# Editing an antibody Fv against a bacterial cupin domain protein

The target was a bacterial (S)-ureidoglycine aminohydrolase cupin domain-containing protein.

Target sequence: MNIDAVTTVDTVHTFRVVPDPDSYTSVSSEWAEEEFRAFELDNGSLGGLWRGKPGSVYFERWPYTEMCVIINGHIAIEDSDGGRRDFRTGDAFVIPEGFRGTWVTVTPTEKYFVGVATGSSLT

Starting Fv, numbered sequentially along each chain: VH: QVQLVQSGAEVKKPGASVKVSCKASGYGYDLPRVNWVRQAPGQGLEWMGEIIFIKGKAYYDEKFQGRVTMTRDTSISTAYMELSRLRSDDTAVYYCARNRGFGTRDFNYWGQGTTVTVSS VL: DIQMTQSPSFLSASVGDRVTITCRASQSINKRLAWYQQKPEKAPKRLIYKASSLQSGVPSRFSGSGSGTEFTLTISSLQPEDFATYYCQQYYDRPLTFGQGTKLEIK

Folding the sequences together gives this model.
Amino acid sequence: MNIDAVTTVDTVHTFRVVPDPDSYTSVSSEWAEEEFRAFELDNGSLGGLWRGKPGSVYFERWPYTEMCVIINGHIAIEDSDGGRRDFRTGDAFVIPEGFRGTWVTVTPTEKYFVGVATGSSLT
Amino acid sequence: QVQLVQSGAEVKKPGASVKVSCKASGYGYDLPRVNWVRQAPGQGLEWMGEIIFIKGKAYYDEKFQGRVTMTRDTSISTAYMELSRLRSDDTAVYYCARNRGFGTRDFNYWGQGTTVTVSS
Amino acid sequence: DIQMTQSPSFLSASVGDRVTITCRASQSINKRLAWYQQKPEKAPKRLIYKASSLQSGVPSRFSGSGSGTEFTLTISSLQPEDFATYYCQQYYDRPLTFGQGTKLEIK
């Protein structure tokens, strides 16, 4: 393996993926996203660049522990008990695997992300 | 490890239906996609369709549209494939398969296969 | 639909030979390609995913390459246990499609 394996995280050196909305428990009708995946591992871990338009998606269980770094924009994380945290340009945060809650894209947003799966979270 | 265990072999007459089950086990269940792939004797692999466990929504290859129904029971982690109006050329081994990671559709886990024989 | 064409359909080789199997997609699938090995009366086993990533536990004599429309599976030194049928599969778009298979016979 040489330097050519080192991948720039951008829209041209990655794999574009638009996740199927049917893979989510619930999404708002306007939900729109795309991923530019820099890596995918056999255990289900993945990472890259993400873009989203305003909308929301509910997870009964977050599929991996996800670190996010907001490049530009505004999102919120809501739990099922009325709790809410907002994150904006320059913020970094981690959502633990199994978290039950909603991702809200408040304004058009870009982020870097890494999802770390244990391998045992697949069913 | 995730394991897929399928129901036993079936012998059917033309015109009948068959329903094959695929039970998954593993810790930390997420809602998977389950795919169905068949293989006629001496032939290659043929994708029939997939079901998304959380919503129960299925997508079928057009050659099976109208004859195949894929369902699931989330309470027992089991997917089902039912093929109706069976013909002799439906004789095949039917596999369930699924990916390891979110958002991928290559198949890392396969069931042991279910032989369905359609004969008069 | 994305058509996957494998060549050759049949291949006979000796232990120790280098073997190459090719797979062509009818349109670009980027690197969304997997290779499977299937032995008689067994379920397929994934060898390679994402065109070139080796499945854990698969011998290092297996390798994959390619992107876009042209892909290869290489066995660098054929072993007696490599007698099997090999399939490529695209997972870029529905319907998911397989190549027709390559049956590898070992002398």
């Amino acid at each position: 393996m040489n330097i050519d394996a080192v991948t720039t995280v951008d829209t041209v050196h990655t794999f574009r993926v638009v996740p199927d909305p049917d893979s989510y428990t619930s999404v708002s009708s306007e939900w729109a996203e795309e991923e530019f995946r820099a890596f995918e591992l056999d255990n289900g871990s993945l990472g890259g660049l993400w873009r989203g338009k305003p909308g929301s998606v509910y997870f009964e269980r977050w599929p991996y522990t996800e670190m996010c770094v907001i490049i530009n924009g505004h999102i919120a994380i809501e739990d099922s008990d009325g709790g809410r945290r907002d994150f904006r340009t320059g913020d970094a945060f981690v959502i633990p695997e199994g978290f039950r809650g909603t991702w809200v894209t408040v304004t058009p947003t870009e982020k870097y992300f890494v999802g770390v799966a244990t391998g045992s979270s697949l069913t | 490890q995730v394991q897929l265990v399928q129901s036993g072999a079936e012998v059917k007459k033309p015109g009948a239906s068959v329903k094959v089950s695929c039970k998954a086990s593993g810790y930390g269940y997420d809602l998977p996609r389950v795919n169905w792939v068949r293989q006629a004797p001496g032939q290659g692999l043929e994708w029939m369709g997939e079901i998304i466990f959380i919503k129960g929504k299925a997508y079928y290859d057009e050659k099976f549209q109208g004859r195949v129904t894929m369902t699931r029971d989330t309470s027992i982690s089991t997917a089902y494939m039912e093929l109706s109006r069976l013909r002799s050329d439906d004789t095949a081994v039917y596999y369930c398969a699924r990916n390891r990671g979110f958002g991928t559709r290559d198949f890392n886990y396969w069931g042991q296969g279910t032989t369905v024989t359609v004969s008069s | 639909d994305i058509q996957m064409t494998q060549s050759p359909s049949f291949l006979s080789a000796s232990v120790g030979d280098r073997v190459t199997i090719t797979c062509r997609a009818s349109q670009s699938i980027n690197k969304r390609l997997a290779w499977y090995q299937q032995k008689p009366e067994k379920a397929p086993k994934r060898l390679i995913y994402k065109a070139s990533s080796l499945q854990s536990g698969v011998p290092s004599r297996f390798s994959g390459s390619g992107s876009g429309t042209e892909f290869t599976l290489t066995i660098s030194s054929l072993q007696p246990e490599d007698f099997a049928t090999y399939y490529c599969q695209q997972y870029y778009d529905r319907p998911l499609t397989f190549g027709q298979g390559t049956k590898l016979e070992i002398k």

Nothing here was measured: every structure and every outcome was a computed prediction.

## Heavy-chain K55->N

The first mutant, heavy-chain K55->N in CDR-H2, ranked worse than the starting design. A long, positive side chain became a short, neutral amide. Neither design could be placed reliably on the target, so contacts offered no explanation. The starting design remained the incumbent, the one to beat.

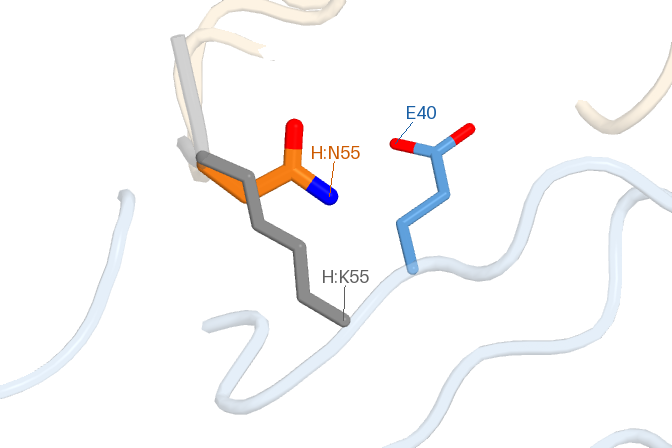
Heavy-chain K55->N is shown with target E40, the old binder laid onto the new pose, with the old side chain gray, the new one orange and the target blue. The close-ups each come from a single predicted structure, whose polar contacts are dashed; a bond that most other predictions lack is treated as absent in the text.

## Heavy-chain K55->R

Heavy-chain K55->R also reduced predicted binding. Arginine preserved the positive charge, which suggested that charge alone did not account for the preference for lysine. The pose was still uncertain, and lysine stayed.

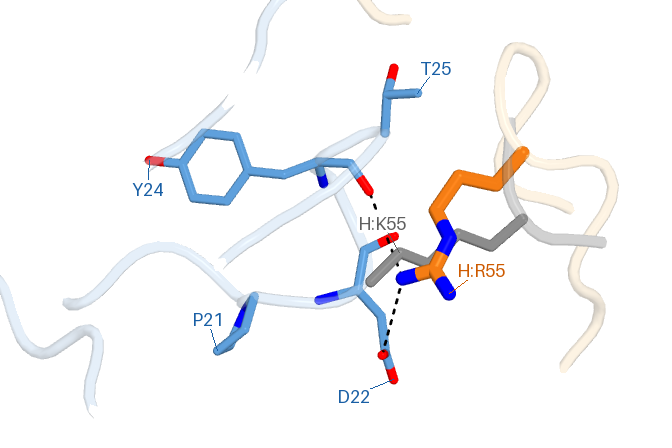
Heavy-chain K55->R is shown with target P21, D22, Y24 and T25.

## Heavy-chain R98->Y and F102->Y

In CDR-H3, the pair of heavy-chain R98->Y and F102->Y ranked worse. One edit removed a charge at the base of the loop, and the other added a hydroxyl to a ring. Without a dependable pose, I could not say which mattered. Both were dropped.

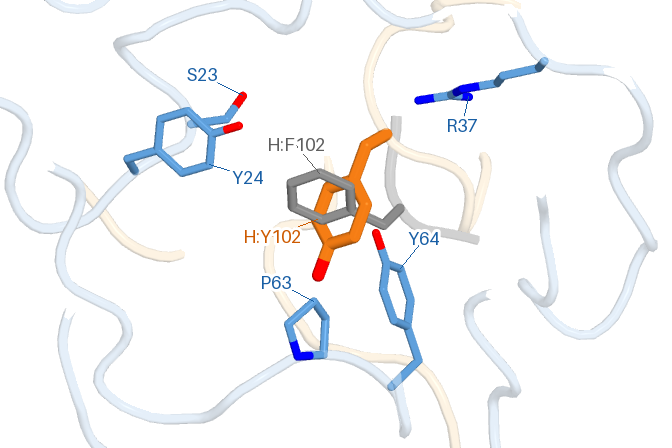
Heavy-chain F102->Y is shown with target S23, Y24, R37, P63 and Y64.

## Heavy-chain R105->Y

Heavy-chain R105->Y, further along CDR-H3, improved predicted binding and became the incumbent. With arginine there had been no trustworthy pose to inspect. Now there was one, and in it the tyrosine made a hydrogen bond to the backbone of D20, in a target loop. A ring is less flexible than an arginine side chain, and that may have helped the two loops settle together.

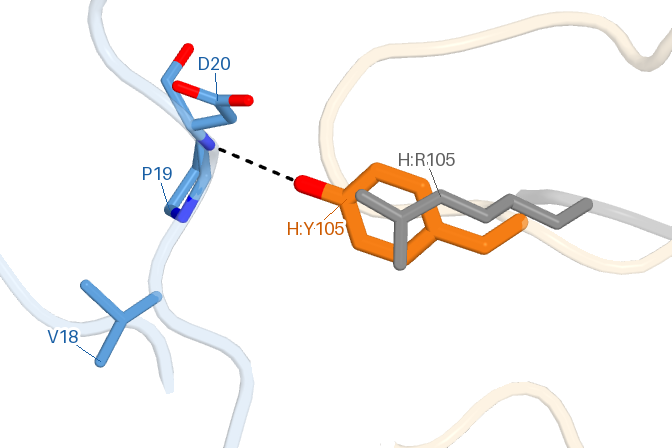
Heavy-chain R105->Y is shown with target V18, P19 and D20.

## Heavy-chain F102->Y

Made alone on this new incumbent, heavy-chain F102->Y ranked worse. The phenylalanine had rested against target S23, Y24, F59 and P63, while its backbone hydrogen-bonded to target R37. With tyrosine, the pose became uncertain again. A buried hydroxyl needs room and a partner, and perhaps this version of the interface did not supply them. The edit was not kept.

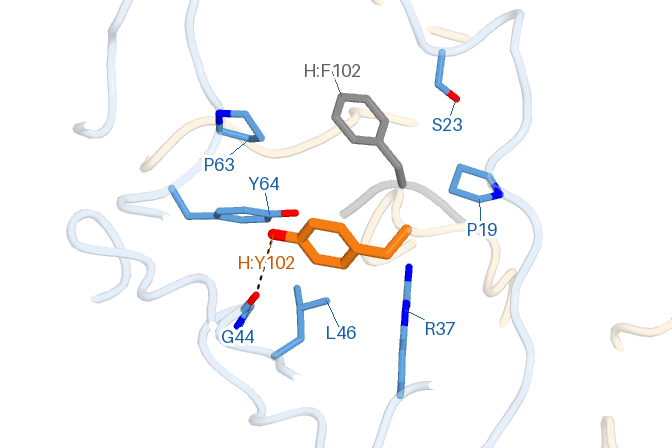
Heavy-chain F102->Y is shown with target P19, S23, R37, G44, L46, P63 and Y64.

## Heavy-chain K55->F

Predicted binding was greatly reduced by heavy-chain K55->F. In the incumbent, the lysine lay against target D22 and hydrogen-bonded to the backbone of target Y24. A phenylalanine side chain cannot make that bond, and it probably suited the acidic neighbour poorly. The mutant had no reliable placement and was set aside.

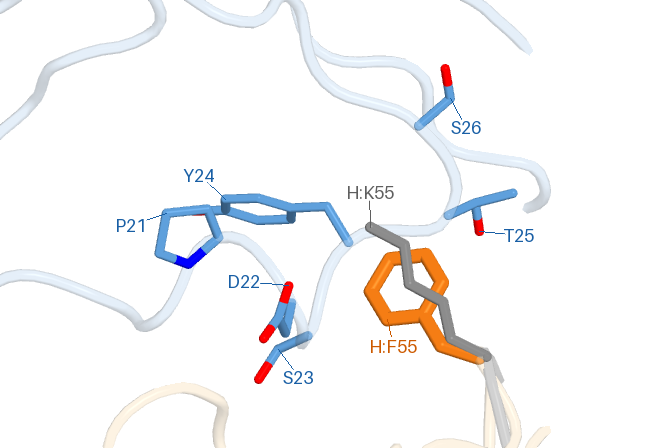
Heavy-chain K55->F, laid onto the earlier design's pose, is shown with target P21 through S26.

## Heavy-chain Y27->L

Heavy-chain Y27->L, in CDR-H1, left predicted binding essentially unchanged. Tyrosine had leaned on target G119 and S120, whereas leucine only grazed S120. Elsewhere, heavy-chain K55 reached target T25, heavy-chain R100 reached target G44, and heavy-chain Y109 gained a hydrogen bond to the backbone of target D42. Those gains may have offset the loss. The incumbent kept its tyrosine.

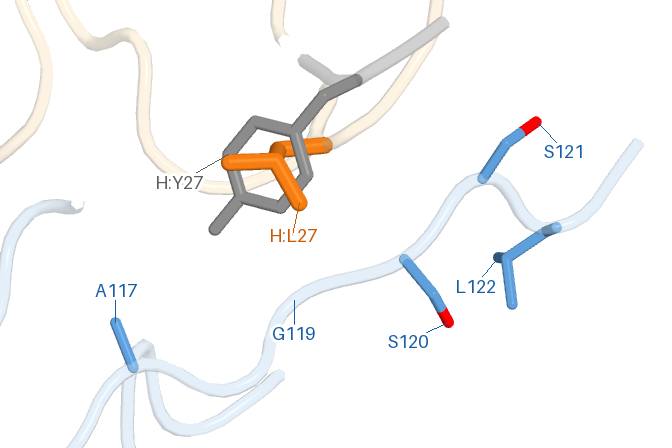
Heavy-chain Y27->L is shown with target A117 and G119 through L122.

## Heavy-chain G101->L

The mutant with heavy-chain G101->L ranked better and was carried forward. This CDR-H3 glycine had made no lasting contact, but leucine fitted against target E40, G44 and L46. The likely benefit was a nonpolar side chain covering surface that glycine could not reach.

The surroundings shifted too. Heavy-chain K55 traded its bond to the target Y24 backbone for a salt bridge with target D22. Heavy-chain F102 left target P63, and the backbone of light-chain S56 lost a hydrogen bond to target D42.

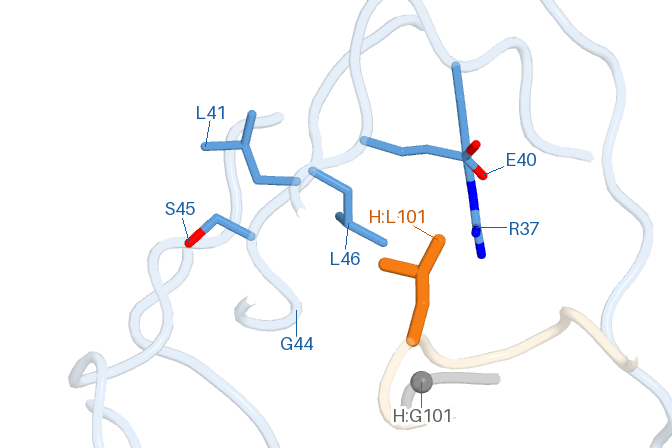
Heavy-chain G101->L is shown with target R37, E40, L41, G44, S45 and L46.

## Heavy-chain I54->V, R100->I and F102->Y

Together, heavy-chain I54->V, R100->I and F102->Y improved predicted binding, and all three entered the incumbent. At heavy-chain 54, isoleucine had met only target T25, while the smaller valine also met S23 and Y24. At heavy-chain 100, isoleucine kept arginine's contact with target N43 and added G44.

The ring at heavy-chain 102 left target S23 and Y24 for E35, L46 and Y64, retaining its contact with P19 and its backbone bond to R37. It now also hydrogen-bonded to target E35 and Y64. Meanwhile, heavy-chain Y27 gained contact with target G119, and light-chain S56 recovered its bond to target D42.

Recall that both earlier mutants containing this tyrosine had ranked worse. One reading was that the accompanying edits let its hydroxyl reach polar partners, but no edit could be credited on its own.

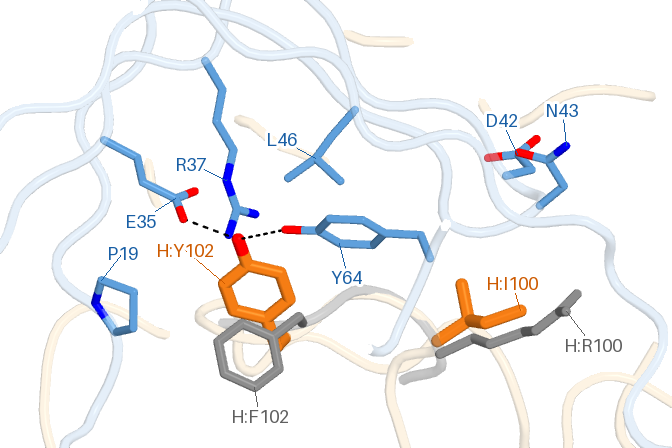
Heavy-chain F102->Y and R100->I are shown with target P19, E35, R37, D42, N43, L46 and Y64.

## Light-chain R32->Y

Light-chain R32->Y, in CDR-L1, ranked worse. Both residues sat against target F15 and hydrogen-bonded to the backbone of target R16, so the local contacts did not explain it. Further away, heavy-chain Y102 slid back toward target S23 and Y24, losing L46 and both its packing and its hydrogen bond with E35. That shift, or the loss of positive charge against an acidic target, may have been the cost. Arginine stayed.

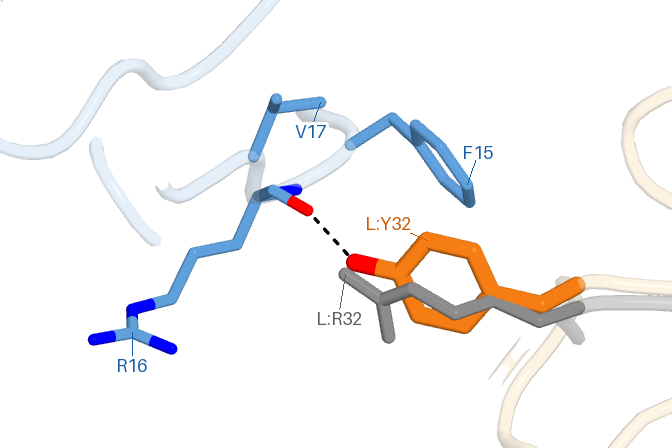
Light-chain R32->Y is shown with target F15, R16 and V17.

## Heavy-chain K55->W

Heavy-chain K55->W ranked far worse and was discarded. Lysine had been lying alongside target D22, and with tryptophan the complex could no longer be modelled with confidence. As with phenylalanine, a bulky ring seemed a poor substitute for a flexible, charged chain here.

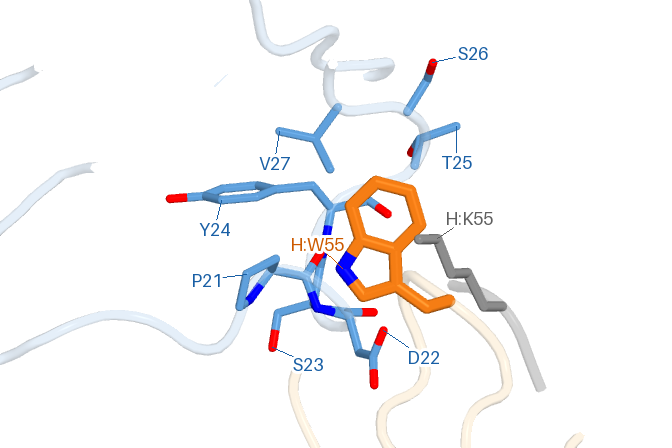
Heavy-chain K55->W, laid onto the earlier design's pose, is shown with target P21 through V27.

## Heavy-chain Y59->F and light-chain Y91->F

Removing two hydroxyls, through heavy-chain Y59->F and light-chain Y91->F, improved predicted binding and gave a new incumbent. The heavy-chain residue, in CDR-H2, gave up a hydrogen bond to target D22 and now only brushed it. The light-chain residue, in CDR-L3, went from no consistent contact to a faint one with target F15. Heavy-chain K55 also loosened from target D22.

These contacts did not explain the gain. Phenylalanine is cheaper to take out of water than tyrosine, but that remained a guess, and neither edit was tested alone.

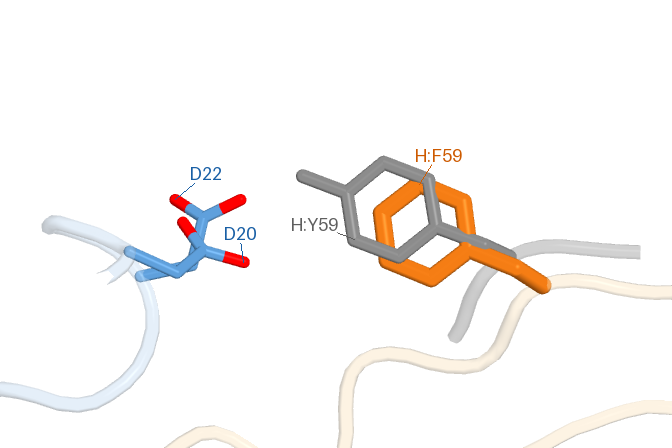
Heavy-chain Y59->F is shown with target D20 and D22.

## Heavy-chain R33->W and light-chain Y49->W

With heavy-chain R33->W and light-chain Y49->W, predicted binding was sharply reduced. The CDR-H1 arginine had formed a salt bridge with target D20 and a hydrogen bond to target S23, whereas tryptophan merely skimmed S23. In the light-chain framework, the other tryptophan pressed against target E40, which tyrosine had hardly reached. Heavy-chain K55 regained target D22, and heavy-chain Y102 lost target L46.

Losing the arginine's polar bonds was the most plausible cost, although the edits were not separated. Neither was kept.

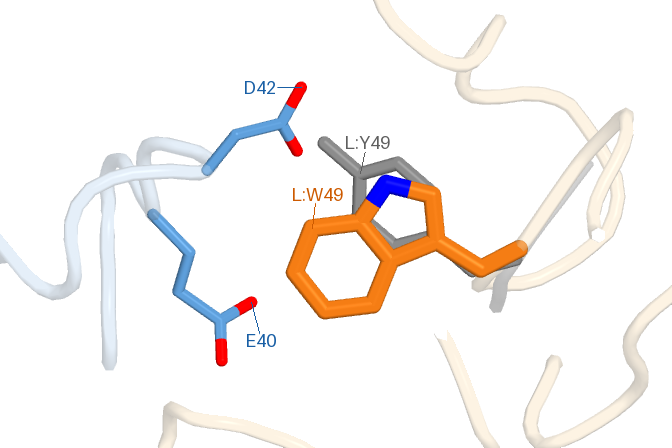
Light-chain Y49->W is shown with target E40 and D42.

## Heavy-chain Y29->W, V54->G and K55->L

The mutant combining heavy-chain Y29->W, V54->G and K55->L ranked far worse. In the incumbent, the tyrosine had only glanced off target E97, and the lysine off target D22, Y24 and T25, but the valine had nestled against target S23, Y24 and T25. The mutant gave no credible pose. Glycine may have removed that support and loosened CDR-H2, though every earlier replacement of the lysine had also ranked worse. The incumbent stood.

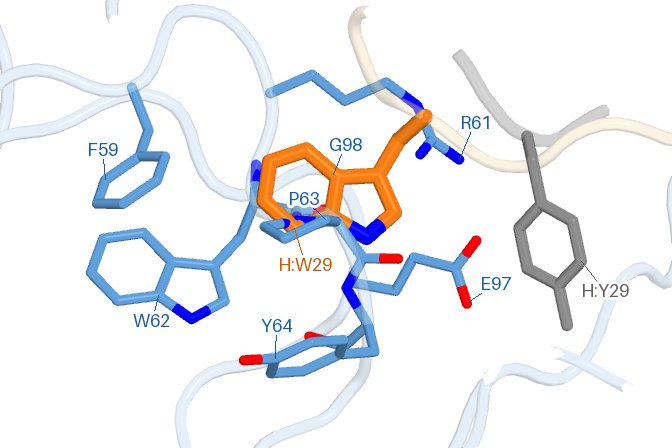
Heavy-chain Y29->W, laid onto the earlier design's pose, is shown with target F59, R61 through Y64, E97 and G98.

## The edits carried forward

The best design carried heavy-chain I54->V, Y59->F, R100->I, G101->L, F102->Y and R105->Y, with light-chain Y91->F. It ranked far better than the start, and its interface was predicted with moderate confidence.

Final sequence: VH: QVQLVQSGAEVKKPGASVKVSCKASGYGYDLPRVNWVRQAPGQGLEWMGEIIFVKGKAFYDEKFQGRVTMTRDTSISTAYMELSRLRSDDTAVYYCARNILYGTYDFNYWGQGTTVTVSS VL: DIQMTQSPSFLSASVGDRVTITCRASQSINKRLAWYQQKPEKAPKRLIYKASSLQSGVPSRFSGSGSGTEFTLTISSLQPEDFATYYCQQFYDRPLTFGQGTKLEIK

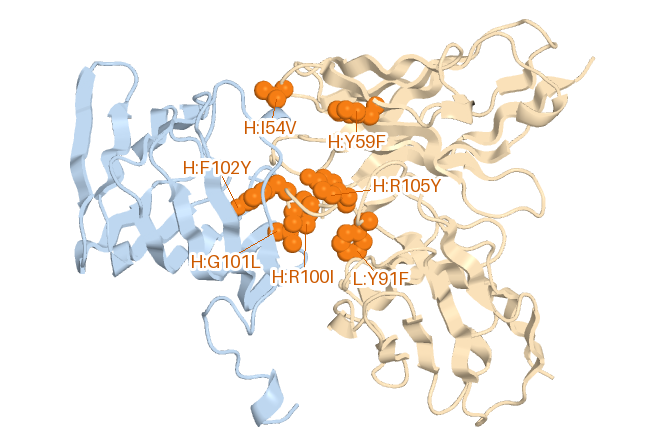
The whole final complex is shown with the target pale blue, the binder pale orange and the side chains that differ from the start as orange spheres.

So what did this target want? In CDR-H3, the predictions favored nonpolar and aromatic side chains: heavy-chain I100 against target G44, L101 across target E40, G44 and L46, and Y102 where it could hydrogen-bond to target E35 and Y64. Tyrosine was also favored at heavy-chain 105, although it was not among the final design's main contacts. Outside that loop, heavy-chain I52 and V54 covered target D22 through T25, and heavy-chain Y27 met target G119.

Around this packing, the favored design matched the target's acids with positive side chains. Heavy-chain R33 and light-chain R94 paired with target D20, heavy-chain K57 with D22, light-chain K50 with E40, and light-chain R46 with D42. Heavy-chain Y109 and light-chain Q55 added hydrogen bonds to target D42. Most of these positions were never edited, so their roles rested on the modelled structure alone.

The predictions argued against replacing heavy-chain K55, especially with a ring, against tyrosine at light-chain 32, and, less directly, against tryptophan at heavy-chain 33 or glycine at heavy-chain 54. They favored adding packing through CDR-H3 while keeping the positive charges around it.